# Side-chain swaps in a minibinder against a Flavobacterium DUF2158 protein

The target was a DUF2158 domain-containing protein from Flavobacterium.

Target sequence: MNKQSMDIALKKGQEVRQEFGGPVMKVIGFEPELIENVVTQWEDDEGNIITAKFMDSLLIPADQ

Starting binder sequence: SELAKEYMSMSADERVELVKEMKAFVIENGLKDKLKKLLKNQPGGKEVIRLVFEGDDEDLYELVESPQKMVMFMAKVRKLKKELQ

This is the structural model for those sequences.
């Protein structure tokens, strides 16, 4: 088992949040050729599922 | 992140001045609607739009007090700047 690749590597299905806080989001895919290369989904206060895109460097695992 | 380091290196006044410069850039280049589209789907992004485009200087200070919102705004403007090149 490679623990280091699991500590910092983002993968599909992983729960993440923004570096400085925010709601937990789920990684649903990647767009590696784009500046904002991580595609996430999160739920707003009204229950809507929203797709948002981020640079990977701005996301951290949600348990941090 | 590099944006987090940049944010942390500034005072509140410096952050507000940066927001004003980025806002001016966005308006001068006709990018306001594109920026709003990028922001509206981000957590807290509708509030960022309100604070930047519908408020006064006091609202800009409210924006920069949130690292999450400020870094989000910085990230979207830099994406737009890079796409113009």
């Amino acid at each position: 088992m490679n623990k280091q690749s699991m500590d910092i590597a983002l993968k599909k299905g992983q729960e993440v949040r923004q570096e400085f806080g925010g709601p937990v989001m789920k990684v649903i895919g990647f767009e590696p050729e784009l500046i904002e290369n991580v595609v996430t989904q999160w739920e707003d206060d009204e229950g809507n599922i929203i797709t948002a895109k981020f640079m990977d460097s701005l996301l951290i695992p949600a348990d941090q | 992140s590099e944006l987090a380091k940049e944010y942390m290196s500034m005072s509140a006044d410096e952050r507000v001045e940066l927001v004003k410069e980025m806002k001016a850039f966005v308006i001068e280049n006709g990018l306001k609607d594109k920026l709003k589209k990028l922001l509206k789907n981000q957590p807290g992004g509708k509030e960022v739009i309100r604070l930047v485009f519908e408020g006064d200087d006091e609202d800009l200070y409210e924006l920069v007090e949130s690292p999450q919102k400020m870094v989000m705004f910085m990230a979207k403007v830099r994406k737009l700047k890079k796409e113009l090149q």

All structures and changes in binding described here were predicted by computation, and none was measured in the laboratory.

## V71N

The first mutant carried V71N, which severely hurt predicted binding relative to the starting design. Val71, in helix 6 of the binder, had packed against the target's Phe20, whereas the mutant could not be placed reliably on the target. Asparagine is similar in size but polar, and was probably a poorer partner for the aromatic ring. The starting design remained the parent sequence.

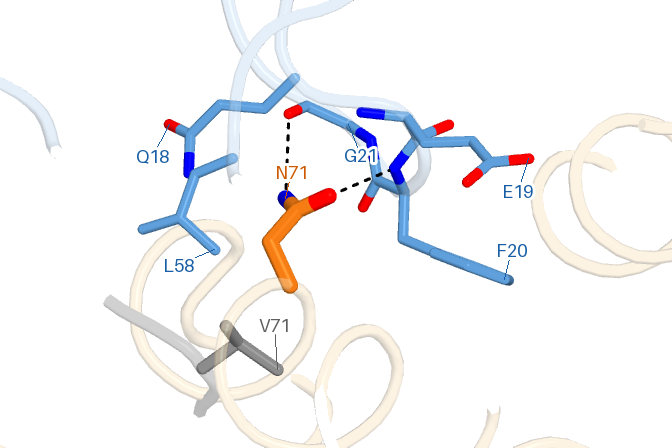
V71N beside target Glu19, Phe20 and Leu58, with the old side chain in gray, the new one in orange and target residues in blue. Each close-up shows one of several predicted models, with close polar atoms joined by dashes; the description keeps to bonds found in a majority of the models.

## K79V

Following K79V, predicted affinity increased over that of the parent sequence. Lys79, in binder helix 6, had rested against target Glu36 without forming a salt bridge. Valine kept that contact and also reached target Ile35. A compact, branched hydrocarbon plausibly suited the isoleucine better than a flexible, charged chain did. This mutant became the parent sequence.

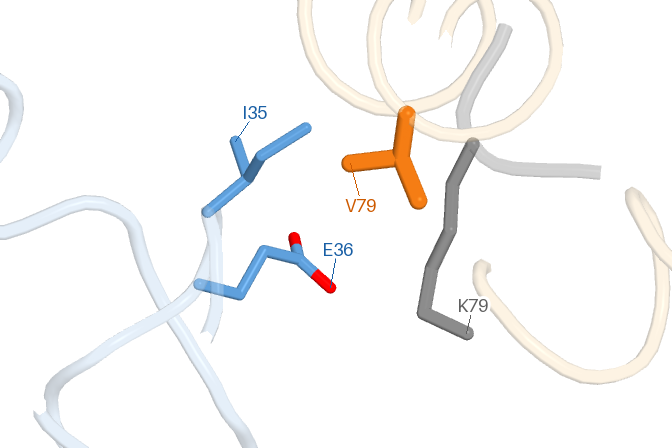
K79V with target Ile35 and Glu36.

## Q68R, K76F and K82E

When Q68R, K76F and K82E were put into helix 6, predicted affinity fell sharply. In the parent sequence, Gln68 hydrogen-bonded to target Gln18 and touched target Phe20, while Lys82 lay against target Ile35. Binder Lys76 formed a salt bridge with target Glu36 and a hydrogen bond to the backbone of target Lys53. No dependable complex emerged for the mutant. Phenylalanine could supply neither of the polar interactions of Lys76, but the loss could not be assigned to any one swap.

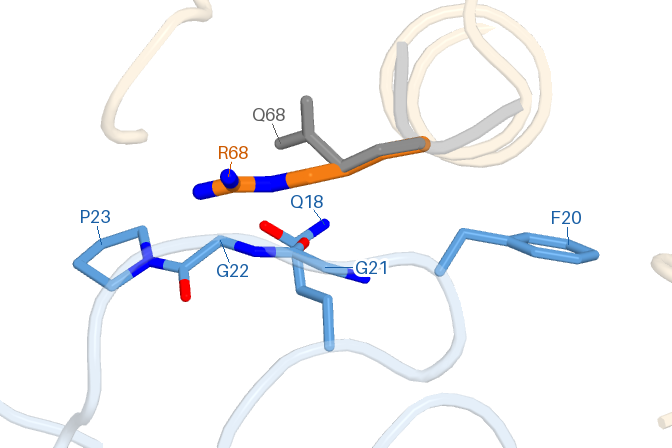
Q68R overlaid on the parent sequence's pose, near target Gln18, Phe20 and Pro23.

## A4W, K76W and V79D

For A4W, K76W and V79D, the prediction was much weaker binding than for the parent sequence. Ala4, in binder helix 1, had sat against target Phe20, where tryptophan may have been too bulky. The helix 6 swaps removed the positive partner of target Glu36 and put a negative charge where Val79 had touched that glutamate and its neighbour Ile35. Crowding and repulsion were both plausible, although there was no trustworthy bound structure in which to check them.

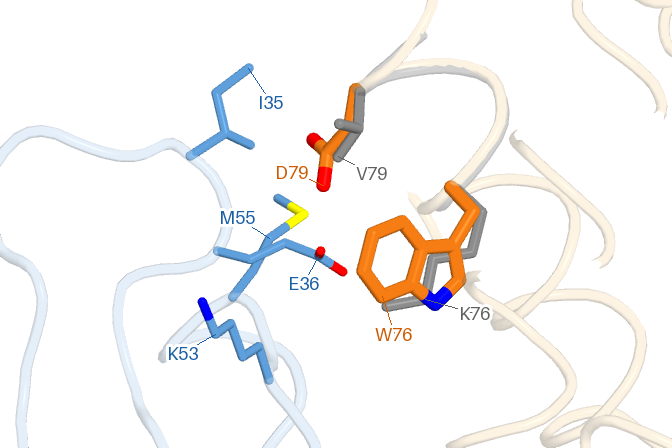
K76W and V79D overlaid on the parent sequence's pose, with target Ile35, Glu36 and Lys53.

## P43A, Q68V and K82R

Under P43A, Q68V and K82R, modelled binding was far worse, and the binder's placement became uncertain. Pro43, in a binder loop, had nestled against target Pro23, Met25 and Trp42, and alanine would offer less surface and less backbone rigidity. In helix 6, valine could not reproduce the hydrogen bond from Gln68 to target Gln18, while arginine kept the charge of Lys82 beside target Ile35. Their separate effects were unresolved.

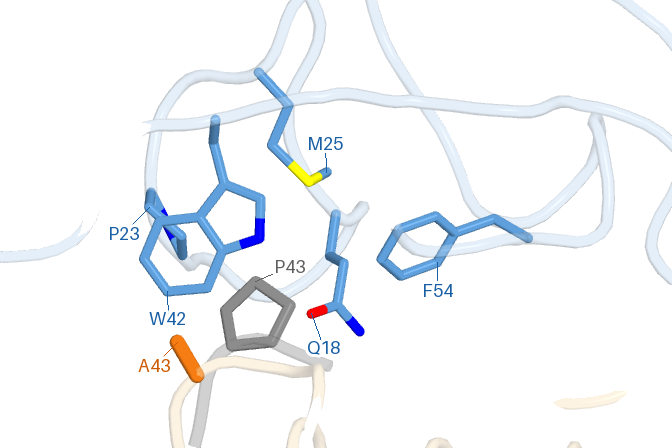
P43A with target Pro23, Met25 and Trp42.

## V71E

In the calculations, V71E appeared to compromise binding, though less severely than V71N had. Glu71 still packed on target Phe20 and now touched target Leu58, but its negative charge lay close to that of target Glu19. Elsewhere, binder Gln68 gained contact with target Gly21, and binder Leu3 lost contact with target Leu58. Repulsion and that lost packing may have outweighed the gains, so the parent sequence kept Val71.

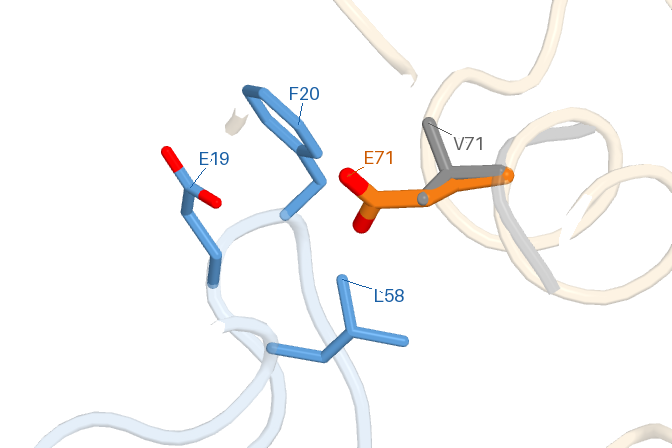
V71E with target Glu19, Phe20 and Leu58.

## S1D, A75I and K76H

The next mutant combined S1D, A75I and K76H, which badly hurt predicted binding and left no convincing complex. Ser1, at the binder's amino terminus, had hydrogen-bonded to target Glu19 and touched target Ser57, and an aspartate there might repel the glutamate. In helix 6, Ala75 had only grazed target Met55 and Leu58, so room for isoleucine was uncertain. Histidine, shorter than lysine and mostly neutral, was unlikely to preserve the salt bridge to target Glu36. Any of these could have contributed.

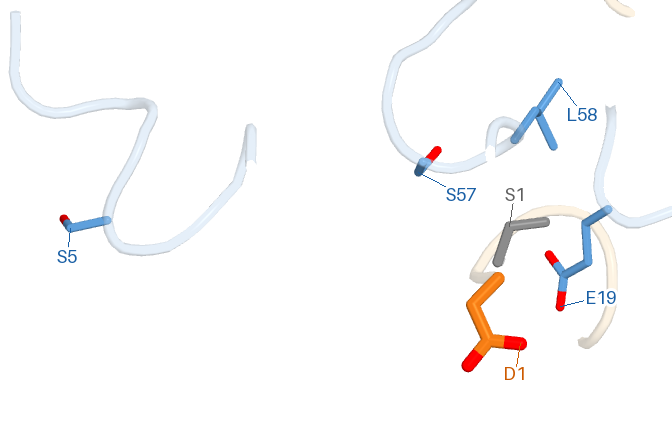
S1D with target Glu19, Ser57 and Leu58.

## S1F, L3F and K76A

With the parent sequence as reference, computed affinity decreased greatly after S1F, L3F and K76A. Large rings replaced binder Ser1, the hydrogen-bonding partner of target Glu19, and Leu3, which had packed from helix 1 onto target Leu58. Alanine at position 76 lacked the amino group needed to engage target Glu36 and the Lys53 backbone. With no reliable bound arrangement, crowding near the terminus could not be distinguished from the loss of polar contacts.

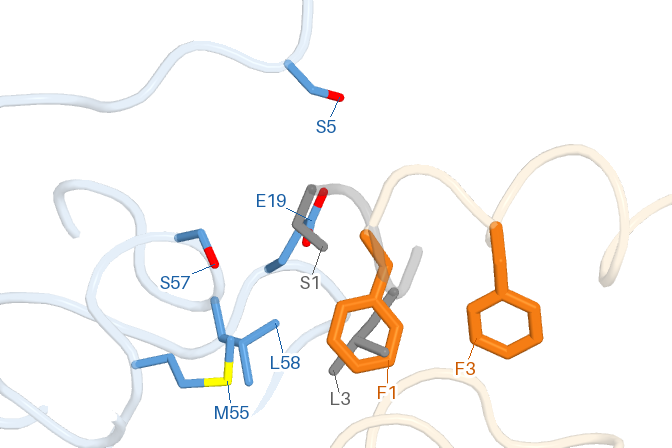
S1F and L3F overlaid on the parent sequence's pose, near target Glu19, Ser57 and Leu58.

## L3I

When L3I alone was introduced into helix 1, predicted affinity held about level. Isoleucine retained the leucine's contact with target Leu58 and also reached target Met55. The two side chains are hydrophobic isomers, and this patch seemed to accept either shape. The added contact brought no clear benefit, and the parent sequence was left unchanged.

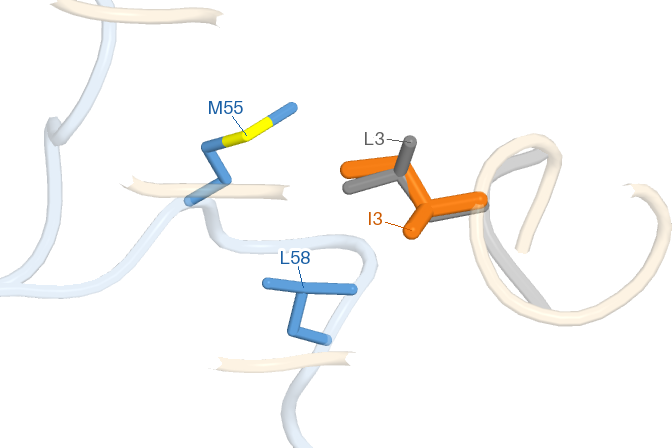
L3I with target Met55 and Leu58.

## L3I, V71E and M72S

For L3I, V71E and M72S together, the prediction was improved binding relative to the parent sequence. In binder helix 6, Met72 had scarcely reached target Gln18, whereas Ser72 hydrogen-bonded to it. Ile3 maintained contact with target Leu58, and Glu71 packed against target Glu19, Phe20 and Leu58, despite the nearby like charge. Elsewhere, binder Tyr7 gained contact with target Phe20, binder Asn41 hydrogen-bonded to the backbone of target Thr51, and binder Gln68 touched target Gly21.

On their own, L3I had been about neutral and V71E harmful, so the gain suggested either a benefit from serine or cooperation among the swaps. M72S was never examined alone. All three were carried forward with K79V as the new parent sequence.

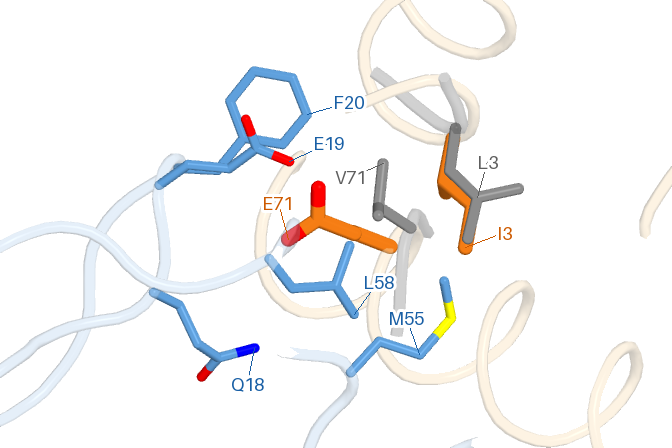
V71E and L3I with target Gln18, Glu19, Phe20 and Leu58.

## A4I, L38F and E71K

Under A4I, L38F and E71K, binding was predicted to be far worse, with no well-defined complex. Lysine at binder position 71 might have been expected to attract target Glu19, yet the combination showed no such benefit. The other swaps enlarged Ala4, which lay against target Phe20, and Leu38 in helix 3, which had only brushed target Glu36. Added bulk may have disturbed the fit, but the effect of the charge reversal itself remained unknown.

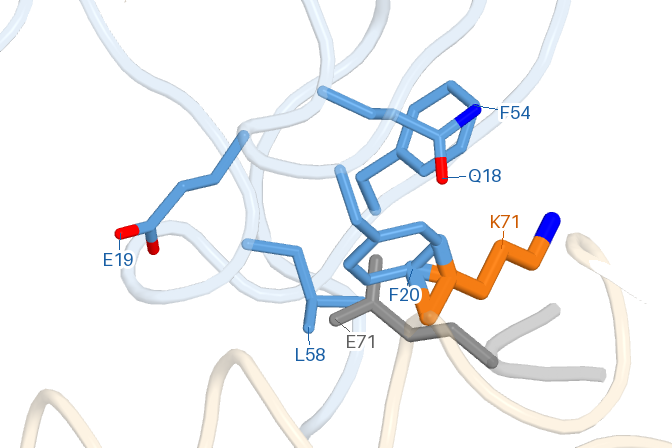
E71K with target Glu19, Phe20 and Leu58.

## K76F

According to the predictions, K76F alone appeared to compromise binding severely, and the binder no longer had a credible position on the target. Lys76 had reached from helix 6 to pack and pair with target Glu36 and to hydrogen-bond to the backbone of target Lys53. Phenylalanine has neither a charge nor a side-chain donor, so the loss of these interactions was the likely cause. That reading also fitted the earlier mutants bearing tryptophan, histidine or alanine here.

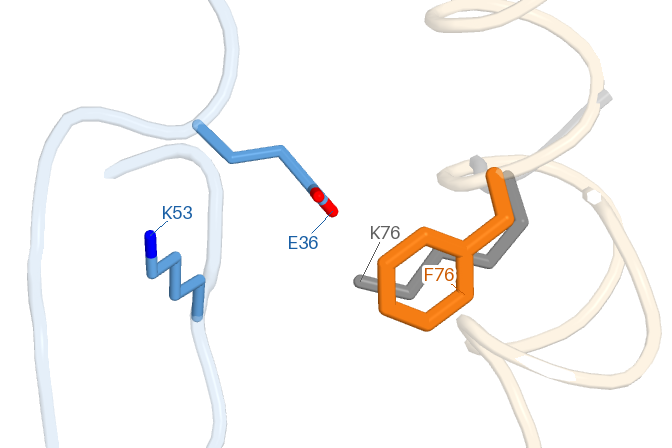
K76F overlaid on the parent sequence's pose, with target Glu36 and Lys53.

## I3L, L18V and K76F

Another mutant joined I3L and L18V to K76F, and it greatly hurt modelled binding, again without a dependable complex. I3L restored the binder's original leucine beside target Leu58, while Leu18, in binder helix 2, had made no consistent contact with the target. K76F had been enough to cause a large loss in this parent sequence, and the accompanying swaps did not rescue it.

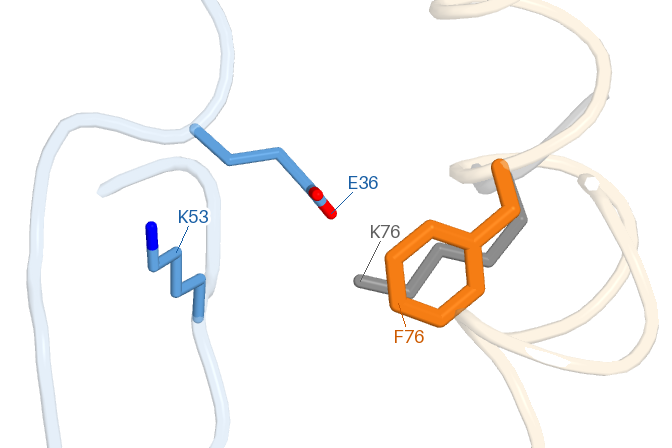
K76F from the triple mutant, overlaid on the parent sequence's pose beside target Glu36 and Lys53.

## M8K

Expected affinity decreased from that of the parent sequence following M8K. Met8, in binder helix 1, had packed on target Phe20, and lysine did the same, so the contacts alone did not explain the decline. One possibility was that a charged group was harder to accommodate near this hydrophobic patch than a neutral thioether. Methionine was retained.

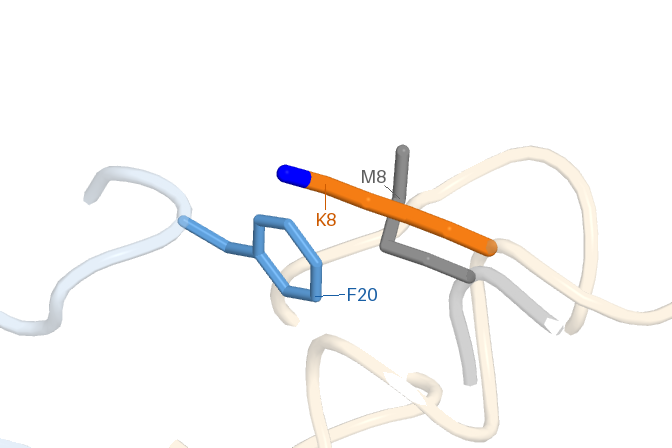
M8K beside target Phe20.

## Q42R

When Q42R was placed in the binder loop, predicted affinity fell steeply, and no bound position could be assigned with confidence. Gln42 had hydrogen-bonded to the backbone of target Lys53 and lain against target Phe54. A backbone partner has little freedom to move, so the longer, positively charged arginine probably could not match the geometry of the neutral amide.

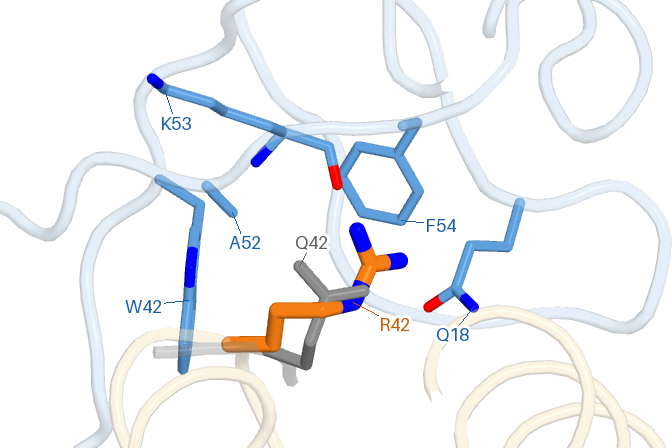
Q42R overlaid on the parent sequence's pose, near target Trp42, Lys53 and Phe54.

## M8V, N41F and Q68S

For M8V, N41F and Q68S, the computed result was greatly weakened binding, with no settled complex. The binder's loop residue Asn41 had made a backbone hydrogen bond to target Trp42, touched target Ile50 and bonded to the backbone of target Thr51. Phenylalanine replaced its small amide with a bulky ring. The other swaps shortened binder Met8 and Gln68, which may have loosened packing around target Phe20 and the bond to target Gln18. No single cause was isolated.

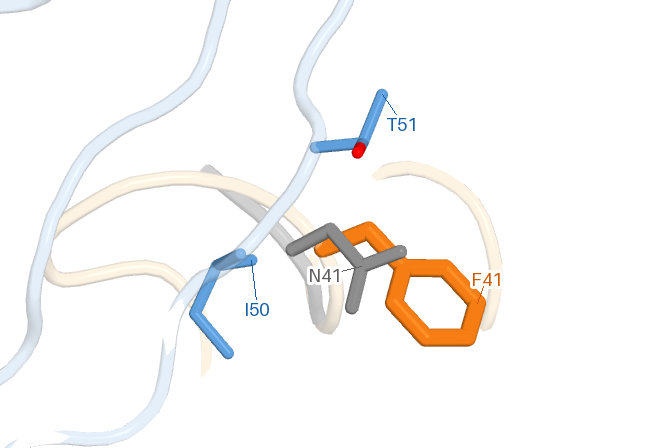
N41F overlaid on the parent sequence's pose, with target Ile50 and Thr51.

## P43A, Q68I and K82T

Under P43A, Q68I and K82T, predicted binding was far worse than for the parent sequence, and the mode of binding was unresolved. The binder loop lost the proline ring that had met target Pro23 and Trp42. Helix 6 lost the amide that bonded to target Gln18 and the long chain that reached target Ile35. The result resembled that of the earlier P43A mutant, but both had altered the same three positions, leaving their individual importance open.

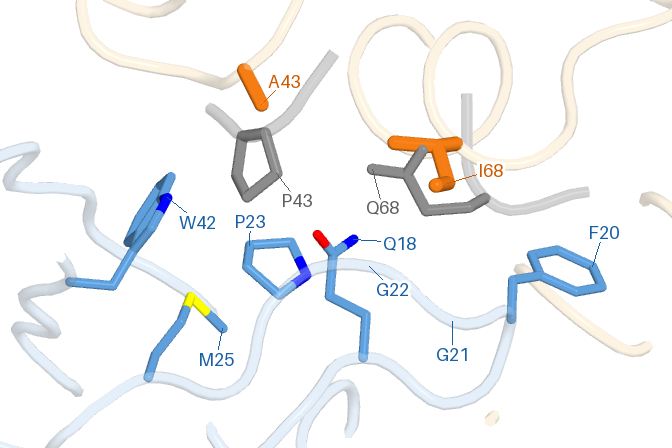
Q68I and P43A with target Gln18, Phe20, Pro23 and Trp42.

## The final design and what the predictions favored

The best design carried L3I, V71E, M72S and K79V. It was predicted to bind far better than the starting design, through a confidently modelled interface.

Final binder sequence: SEIAKEYMSMSADERVELVKEMKAFVIENGLKDKLKKLLKNQPGGKEVIRLVFEGDDEDLYELVESPQKMESFMAKVRVLKKELQ

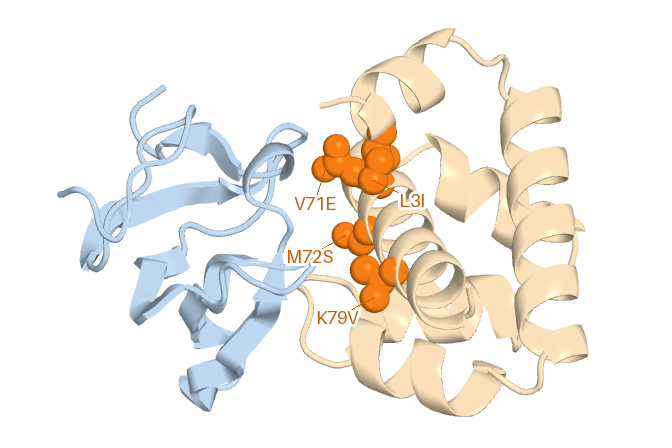
The whole final complex, with the target in pale blue, the binder in pale orange and side chains that differ from the start as orange spheres.

The predictions favored lysine at binder position 76, to engage target Glu36 and the Lys53 backbone, and glutamine at 42, to meet the same backbone. Valine at 79, against target Ile35, gave the only gain traced to a single swap. Target Phe20 was surrounded by binder Ala4, Tyr7, Met8, Pro67, Gln68 and residue 71, while either leucine or isoleucine at position 3 served for target Leu58. Glutamate at 71 was favored only alongside Ile3 and Ser72, the latter bonding to target Gln18. Support for keeping the binder's polar Ser1, Asn41 and Gln68, small Ala4, rigid Pro43 and long Lys82 was less direct, since these changed only in combinations.

The clearest things to avoid, by these predictions, were an aromatic ring in place of binder Lys76, arginine at 42, lysine at 8, and asparagine or an unaccompanied glutamate at 71.